# Mutating a minibinder against a phosphatidylethanolamine-binding protein 1-like protein

The target was the phosphatidylethanolamine-binding protein 1-like protein of Callorhinchus milii.

Target sequence: MAVADVADWDKMSLTDVDEAPAAGLKVKFNGLEITKMGQTLTPTQVKNLPLFINWKGMKPKSLYTLLLVDLDAPSRQNPTAREWFHFMLNDMKGNDLDTGIVQTEFISAMPPQNSGLHRYVWLVYEQTEKLGIREAIIGSDQIERRAKFKTATFRKQFDMGPPVAGTCFQAEWDSYVTTLQKKLFGM

Starting binder: MSRREQFDDENFFPPADQILRLRAILFRVAARLGISDDDLAGAIMAVAQGYTLRETLRRYFGIDSPDE

Backbone model:
């Protein structure tokens, strides 16, 4: 299984989001995978949700939370909106994405123009029970309440341990970002 | 008061349909001022991702603060 090495978590300063995960997370997009922690990809390359995820120690009957955050909003140099919440799926049975409840609908990587590379982190947490989140779903057309998410605080609030899997890619602006931004405003 | 009740306190956020109306008005006004949809969408999202208003105005519209 081609996955980024979790031994590189600290080298990418990913303790900014949470503890190093127990395993590297396989994330398969159309035609590519993340094989190096912090691998540089374009927003165009990562514009869709992954087709497939997996990790060592995945238990098919356990429930998991999968999320994606940007650590470097608006920029790595001055990340005043860390963490920007791009996606969350909870109560996922094993690695079957279709079984989960989407709590934060997917907005793909959209680093602002001339903001440099941003670290986008996929994380998986093992649940002990259904989360029972009662808050309204954050829709794909909503940018409100996505800034300053606290991933580690959230998982501790729901009695989840450190991440069981994780990976990171970096991306900087490409022209797809303009397309995505206009879609978010109904254009 | 439970955490869920505090988290659901949306007194500081307008309803979603009002947000859509405000966005539509903003794009119409900007168009009257010769501001492209691309630039306006980019500027709104730059603020949403944490740039200050001052940084956003400089980056997207070339507006700098005057010297003091």
């Amino acid at each position: 299984m081609a996955v980024a090495d979790v031994a590189d978590w600290d080298k990418m300063s990913l303790t900014d989001v949470d503890e190093a995960p127990a395993a590297g997370l396989k994330v398969k997009f159309n035609g590519l995978e993340i094989t190096k922690m912090g691998q540089t990809l374009t927003p165009t390359q990562v514009k869709n949700l992954p087709l497939f995820i997996n990790w060592k120690g995945m238990k098919p009957k356990s429930l998991y939370t999968l999320l994606l955050v940007d650590l470097d909003a608006p920029s790595r140099q001055n990340p005043t909106a860390r963490e920007w919440f791009h996606f969350m799926l909870n109560d996922m049975k094993g690695n079957d994405l279709d079984t989960g409840i989407v709590q934060t609908e997917f907005i793909s990587a959209m680093p602002p123009q001339n903001s440099g590379l941003h670290r986008y982190v996929w994380l998986v947490y093992e649940q002990t029970e259904k989360l029972g989140i009662r808050e309204a779903i954050i829709g794909s057309d909503q940018i409100e309440r996505r800034a300053k998410f606290k991933t580690a605080t959230f998982r501790k609030q729901f009695d989840m341990g450190p991440p069981v899997a994780g990976t990171c890619f970096q991306a900087e602006w490409d022209s797809y970002v303009t397309t995505l931004q206009k879609k978010l405003f109904g254009m | 008061m439970s955490r869920r009740e505090q988290f659901d306190d949306e007194n500081f956020f307008p309803p979603a349909d009002q947000i859509l109306r405000l966005r539509a008005i903003l794009f119409r006004v900007a168009a009257r001022l010769g501001i492209s949809d691309d630039d306006l969408a980019g500027a709104i999202m730059a603020v949403a991702q944490g740039y200050t208003l001052r940084e956003t105005l400089r980056r997207y519209f070339g507006i700098d603060s005057p010297d003091e």

All structures and binding effects here were computed rather than measured, and may be mistaken.

1. Mutating the binder's Phe13 to Val, Ala41 to Lys and Arg59 to Ala made predicted binding far weaker, with no reliable pose. Ala41 had nestled against the target's Gln181, Lys182 and Phe185, where a long, positive lysine probably met crowding and repulsion. Alanine also could not replace Arg59's hydrogen bond to the target's Asn114 backbone. The starting design remained the template, the best so far.

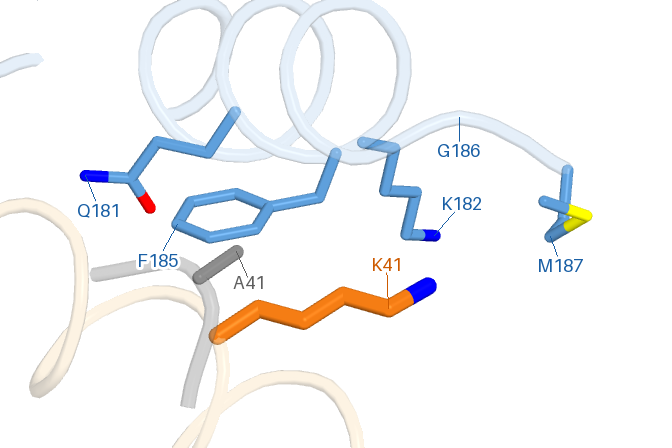
Ala41 to Lys, with the old side chain gray, the new one orange, and target residues including Gln181, Lys182 and Phe185 blue. Only one of the repeated predictions is pictured each time, with dashes for its possible hydrogen bonds; the text counts only contacts that most of the models share.

2. The Arg4 to Lys, Asp9 to Glu mutant was expected to bind about as well as the template, which was retained. Both mutations preserved charge at loop positions with no steady target contact before or after.

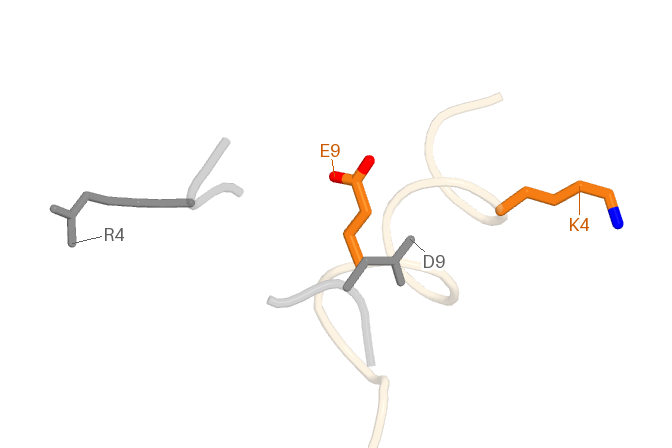
Arg4 to Lys and Asp9 to Glu, with no target residue close enough to draw.

3. The Phe13 to Met, Phe27 to Arg variant was compared with the template, and its predicted binding was judged far better. Phe13 had lacked a steady partner, but in a shifted pose Met13 lay against the target's Phe85, Arg145 and Phe149, a plausible home for a flexible, nonpolar chain. Neighboring Phe12 engaged the target's Phe149 and Lys150. Arg27 only grazed the target's Met187, whereas Phe27 had covered both it and Phe185. Both mutations entered the template, their separate contributions unknown.

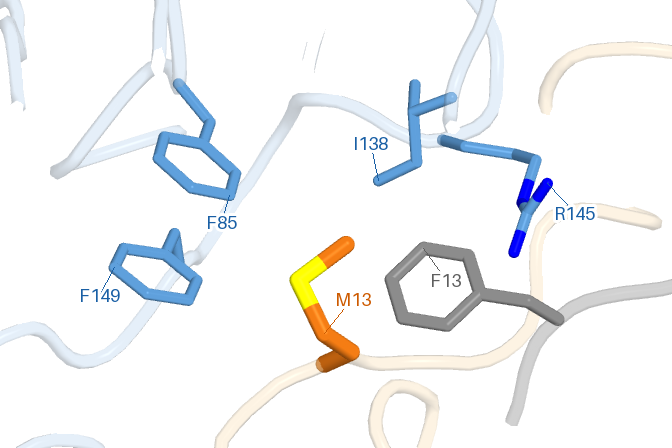
Phe13 to Met beside target Phe85, Ile138, Arg145 and Phe149.

4. With Asp37 to Thr, Met45 to His and Tyr51 to Val, computed affinity came out far behind the template's, and the pose was uncertain. Met45 had sat among the target's Trp84, Met110, Ile143, Gln181 and Phe185, a largely hydrophobic patch that may not suit polar histidine. Valine also lacked the ring that Tyr51 had laid against target Pro74 and Pro112, while Asp37 had touched target Met187.

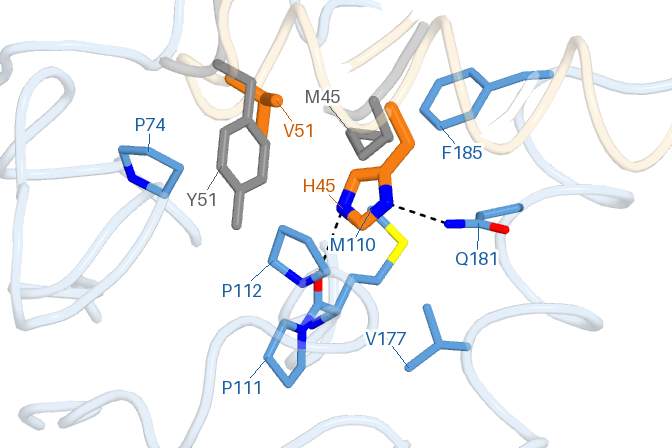
Met45 to His and Tyr51 to Val near target Pro74, Met110, Pro112 and Phe185.

5. The affinity of the Asp9 to Glu, Met13 to Leu, Leu20 to Phe variant was estimated to be far lower than the template's. The pose moved, Leu13 merely brushed the target's Gln142 and Arg145, and Phe20 lost Leu20's contact with target Glu144. The binder's Phe12 lost contacts too. Glu9 had looked harmless in step 2, so branched leucine or bulky phenylalanine was the likelier cause.

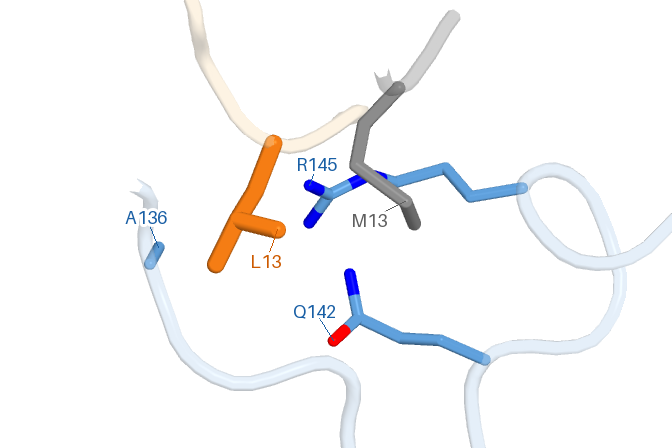
Met13 to Leu near target Ala136, Gln142 and Arg145.

6. Put simply, Gln6 to Arg, Met13 to Phe and Gln49 to Glu made the modelled binder stick far less tightly. Gln49 had donated a hydrogen bond to the target's Met110 backbone. Glutamate could not, and it brought negative charge near target Asp70. That may have outweighed Arg6's new salt bridge to target Glu135 and Phe13's broad packing around target Phe85 and Phe149.

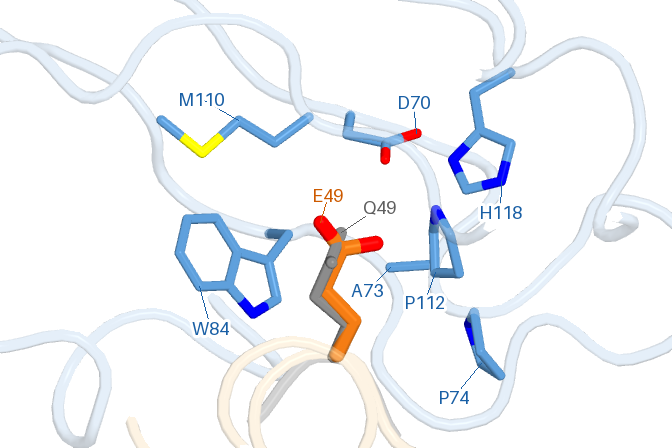
Gln49 to Glu among target Asp70, Trp84, Met110 and Pro112.

7. The Arg4 to Met, Asp37 to Lys mutant was expected to bind far less avidly than the template. Met4 reached the target's Glu135, and position 37 still touched target Met187. The binder's Asp38, however, lost packing against target Thr178 and Lys182. Reversing the adjacent charge may have disturbed it, though the contacts hardly explained so large a drop.

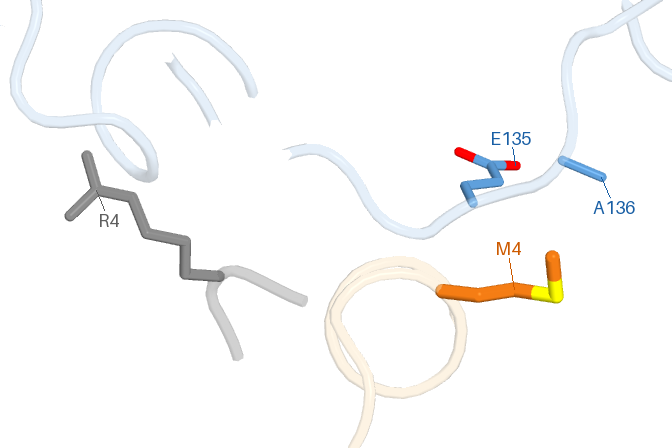
Arg4 to Met beside target Glu135 and Ala136.

8. The Glu5 to Asp, Gln49 to Val variant was weighed against the template, and its predicted binding was judged far worse. Position 5 had no steady partner either way. Val49 touched the target's Pro74, Trp84 and Pro112 but could not hydrogen-bond to its Met110 backbone. As in step 6, this suggested that the amide mattered, although the binder's Phe12 also lost contacts both times.

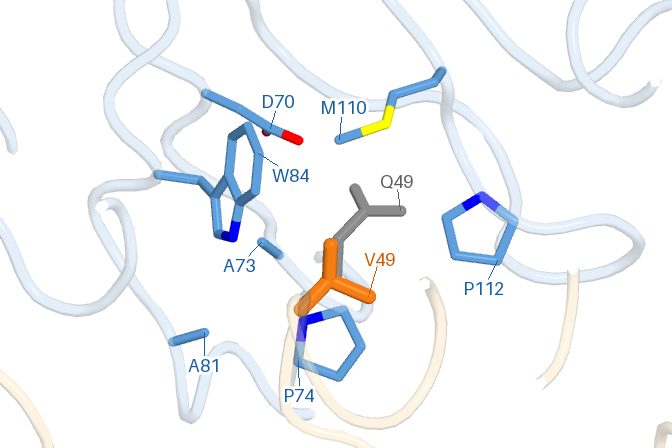
Gln49 to Val among target Pro74, Trp84, Met110 and Pro112.

9. With Phe12 to Glu and Gly50 to Phe, computed affinity fell far behind the template's, and no dependable pose emerged. Phe12 had lain along a target patch including Phe149 and Phe154, unpromising company for a carboxylate. Gly50's backbone had hydrogen-bonded to target Thr80, from a loop that may need glycine's conformational freedom.

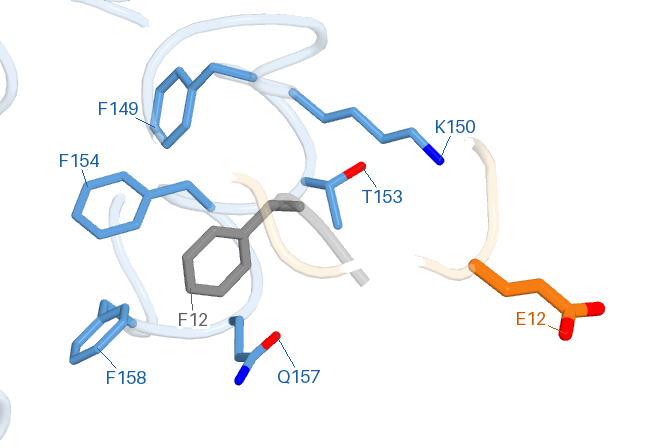
Phe12 to Glu beside target Phe149, Lys150, Thr153 and Phe154.

10. The Phe12 to Pro, Glu68 to Gln variant's affinity was estimated to be higher than the template's, and both mutations were carried forward. Neither new residue steadily touched the target, so Phe12's extensive contacts proved dispensable here. As the pose shifted, the binder's Met13 traded target Phe149 for Ala147, and its Gly42 backbone gained a hydrogen bond to target Gln181. Proline may have helped by restricting the loop.

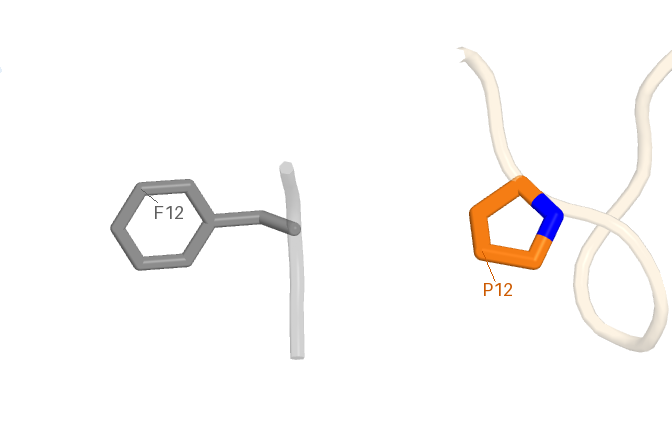
Phe12 to Pro, with no target residue near enough to show.

11. Mutating Ala16 to Val and Gly50 to Arg made the modelled binder stick far less tightly and left its placement uncertain. Ala16 had rested on the target's Glu144, and valine is bulkier and less comfortable in a helix. Replacing glycine may again have distorted the loop that bonded to target Thr80.

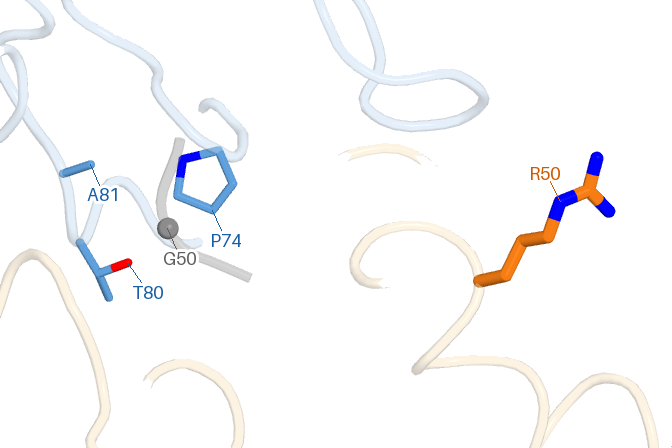
Gly50 to Arg near target Pro74, Thr80 and Ala81.

12. The Gly50 to Asn, Tyr51 to Ser mutant was expected to bind far less avidly than the template, and found no convincing pose. Asparagine can often adopt glycine-like backbone angles, but here it came with the loss of Tyr51's ring. Small, polar serine probably could not cover the target's Pro74 and Pro112.

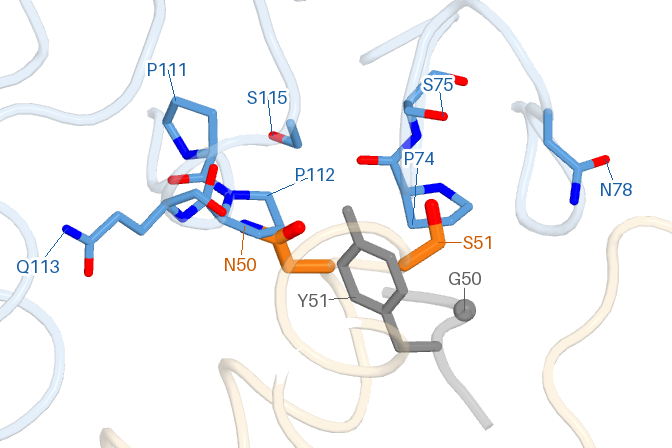
Gly50 to Asn and Tyr51 to Ser near target Pro74, Asn78 and Pro112.

13. The Leu22 to Glu, Leu33 to Arg, Asp39 to Asn variant was set against the template, and its predicted binding was judged better. All three mutations were kept. None of these helical positions steadily touched the target before or after, so contacts did not explain the gain. Replacing possibly exposed leucines with charged residues may have suited the binder's own fold.

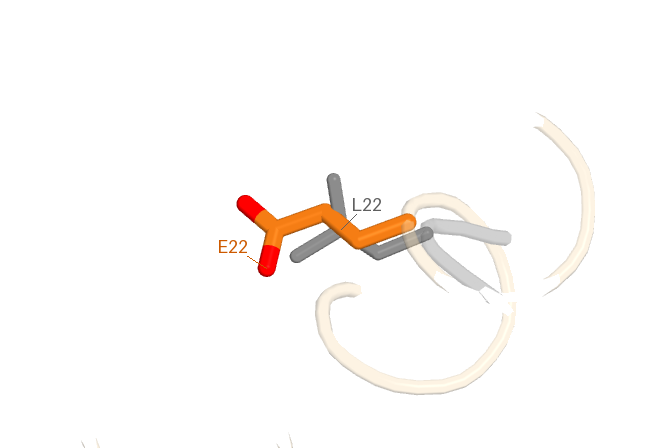
Leu22 to Glu, with no target residue within drawing range.

14. With Leu20 to His and Ala41 to Phe, computed affinity came out far behind the template's, without a trustworthy pose. Leu20 had leaned on the target's Glu144. As in step 1, a large residue replaced Ala41 opposite target Gln181, Lys182 and Phe185, suggesting little room between the two helices, though neither step isolated that position.

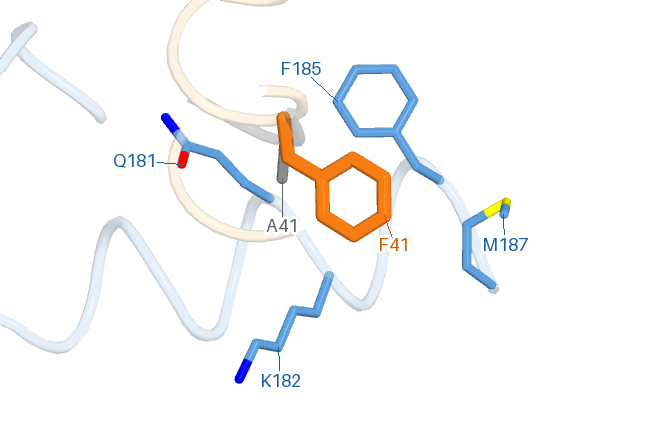
Ala41 to Phe against target Gln181, Lys182, Phe185 and Met187.

15. The Ala16 to Tyr, Ile44 to Val, Tyr51 to Asp variant's affinity was estimated to be far lower than the template's, and it could not be placed reliably. Each mutation offered a possible cause: added bulk by the target's Glu144, a shorter reach toward its Phe185, and a charge replacing the ring against its Pro74 and Pro112.

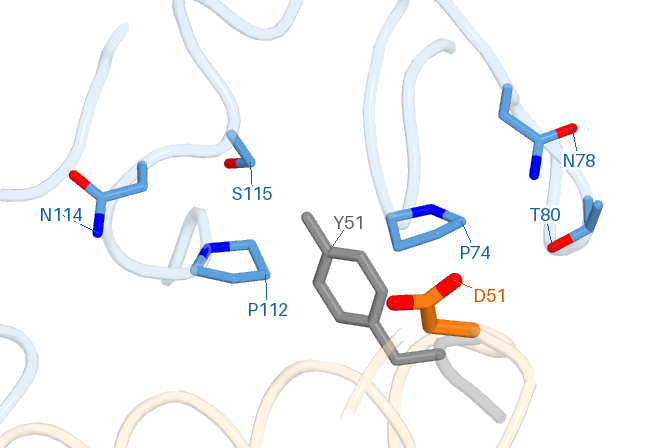
Tyr51 to Asp near target Pro74, Thr80 and Pro112.

16. Mutating Met45 to Val and Tyr51 to Leu made the modelled binder stick less tightly. In an altered pose, Val45 touched the target's Met110, Ile143 and Gln181 instead of its Trp84 and Phe185. Leu51 kept target Pro74 but lost Pro112. Hydrophobicity alone seemed insufficient without methionine's reach or tyrosine's flat face.

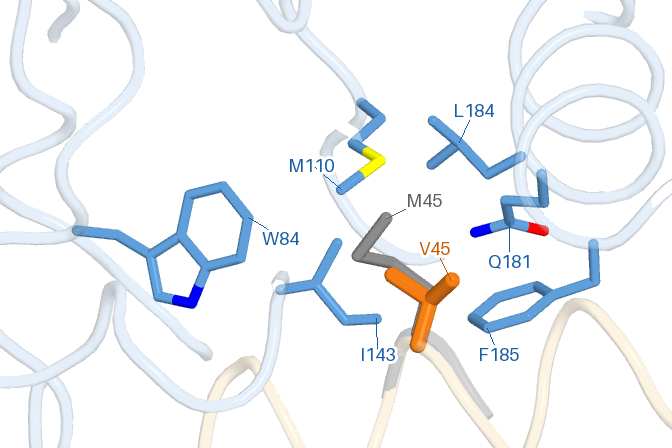
Met45 to Val among target Trp84, Met110, Ile143, Gln181 and Phe185.

17. The Ala16 to Arg, Asp38 to Gly, Gln49 to Ile mutant was expected to bind far less avidly than the template, and its pose was unresolved. The mutations removed the groups that had formed a salt bridge with target Lys182 and a hydrogen bond with target Met110. Glycine may also have loosened the binder's second helix. Any attraction between Arg16 and target Glu144 evidently did not compensate.

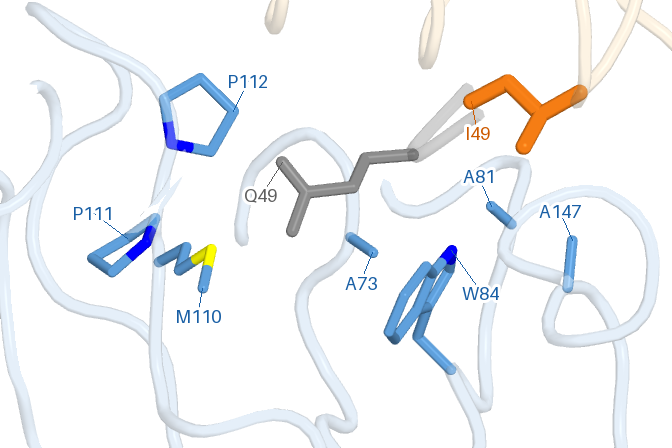
Gln49 to Ile among target Trp84, Met110 and Pro112.

18. The Met45 to Asn, Tyr51 to Met variant was compared with the template, and its predicted binding was judged far worse. Asn45 hydrogen-bonded to the target's Met110 backbone but gave up target Trp84 and Phe185, while Met51 only skimmed target Pro74. The new polar bond apparently did not repay the lost packing.

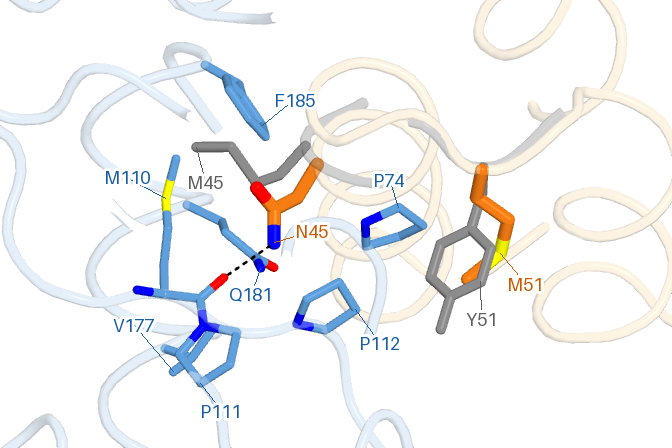
Met45 to Asn and Tyr51 to Met near target Pro74, Met110, Pro112 and Gln181.

The best design was the template from step 13, carrying Phe12 to Pro, Phe13 to Met, Leu22 to Glu, Phe27 to Arg, Leu33 to Arg, Asp39 to Asn and Glu68 to Gln. It was predicted to bind far better than the start, with a confidently modelled interface.

Final binder: MSRREQFDDENPMPPADQILRERAILRRVAARRGISDDNLAGAIMAVAQGYTLRETLRRYFGIDSPDQ

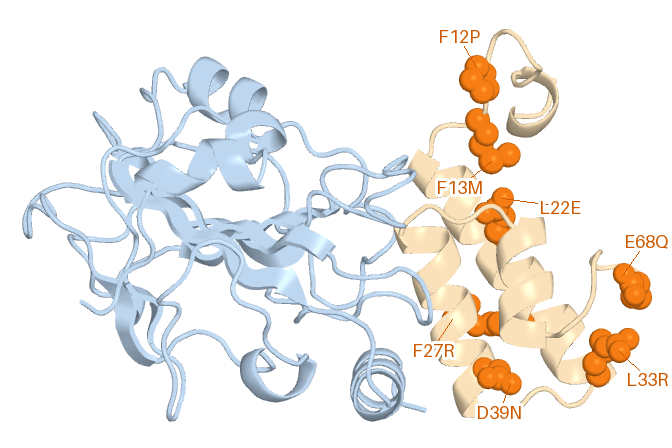
The final complex, with the target pale blue, the binder pale orange and the mutated side chains as orange spheres.

The predictions favored preserving the contact face of the binder's second helix and the following loop. That meant acidic Asp38 for the target's Lys182, small Ala41 against the target's helix, nonpolar Ile44 for its Phe185, and long, nonpolar Met45 for its Trp84 and Phe185. The binder's Gln49 supplied an amide to the target's Met110 backbone, Gly50 a backbone bond to target Thr80, and Tyr51 a ring for target Pro74 and Pro112. From the binder's first helix, Ala16, Ile19 and Leu20 rested against target Glu144, with Arg23 supplying the opposite charge.

The predicted gains came outside this core, in combinations that included Met13, Pro12 and polar residues away from the interface. Because mutations always came in groups, single-position lessons remained inferences. On the binder, the predictions argued against bulk at 16 and 41, replacing Gly50, losing the amide at 49 or the ring at 51, and short or polar side chains at 45.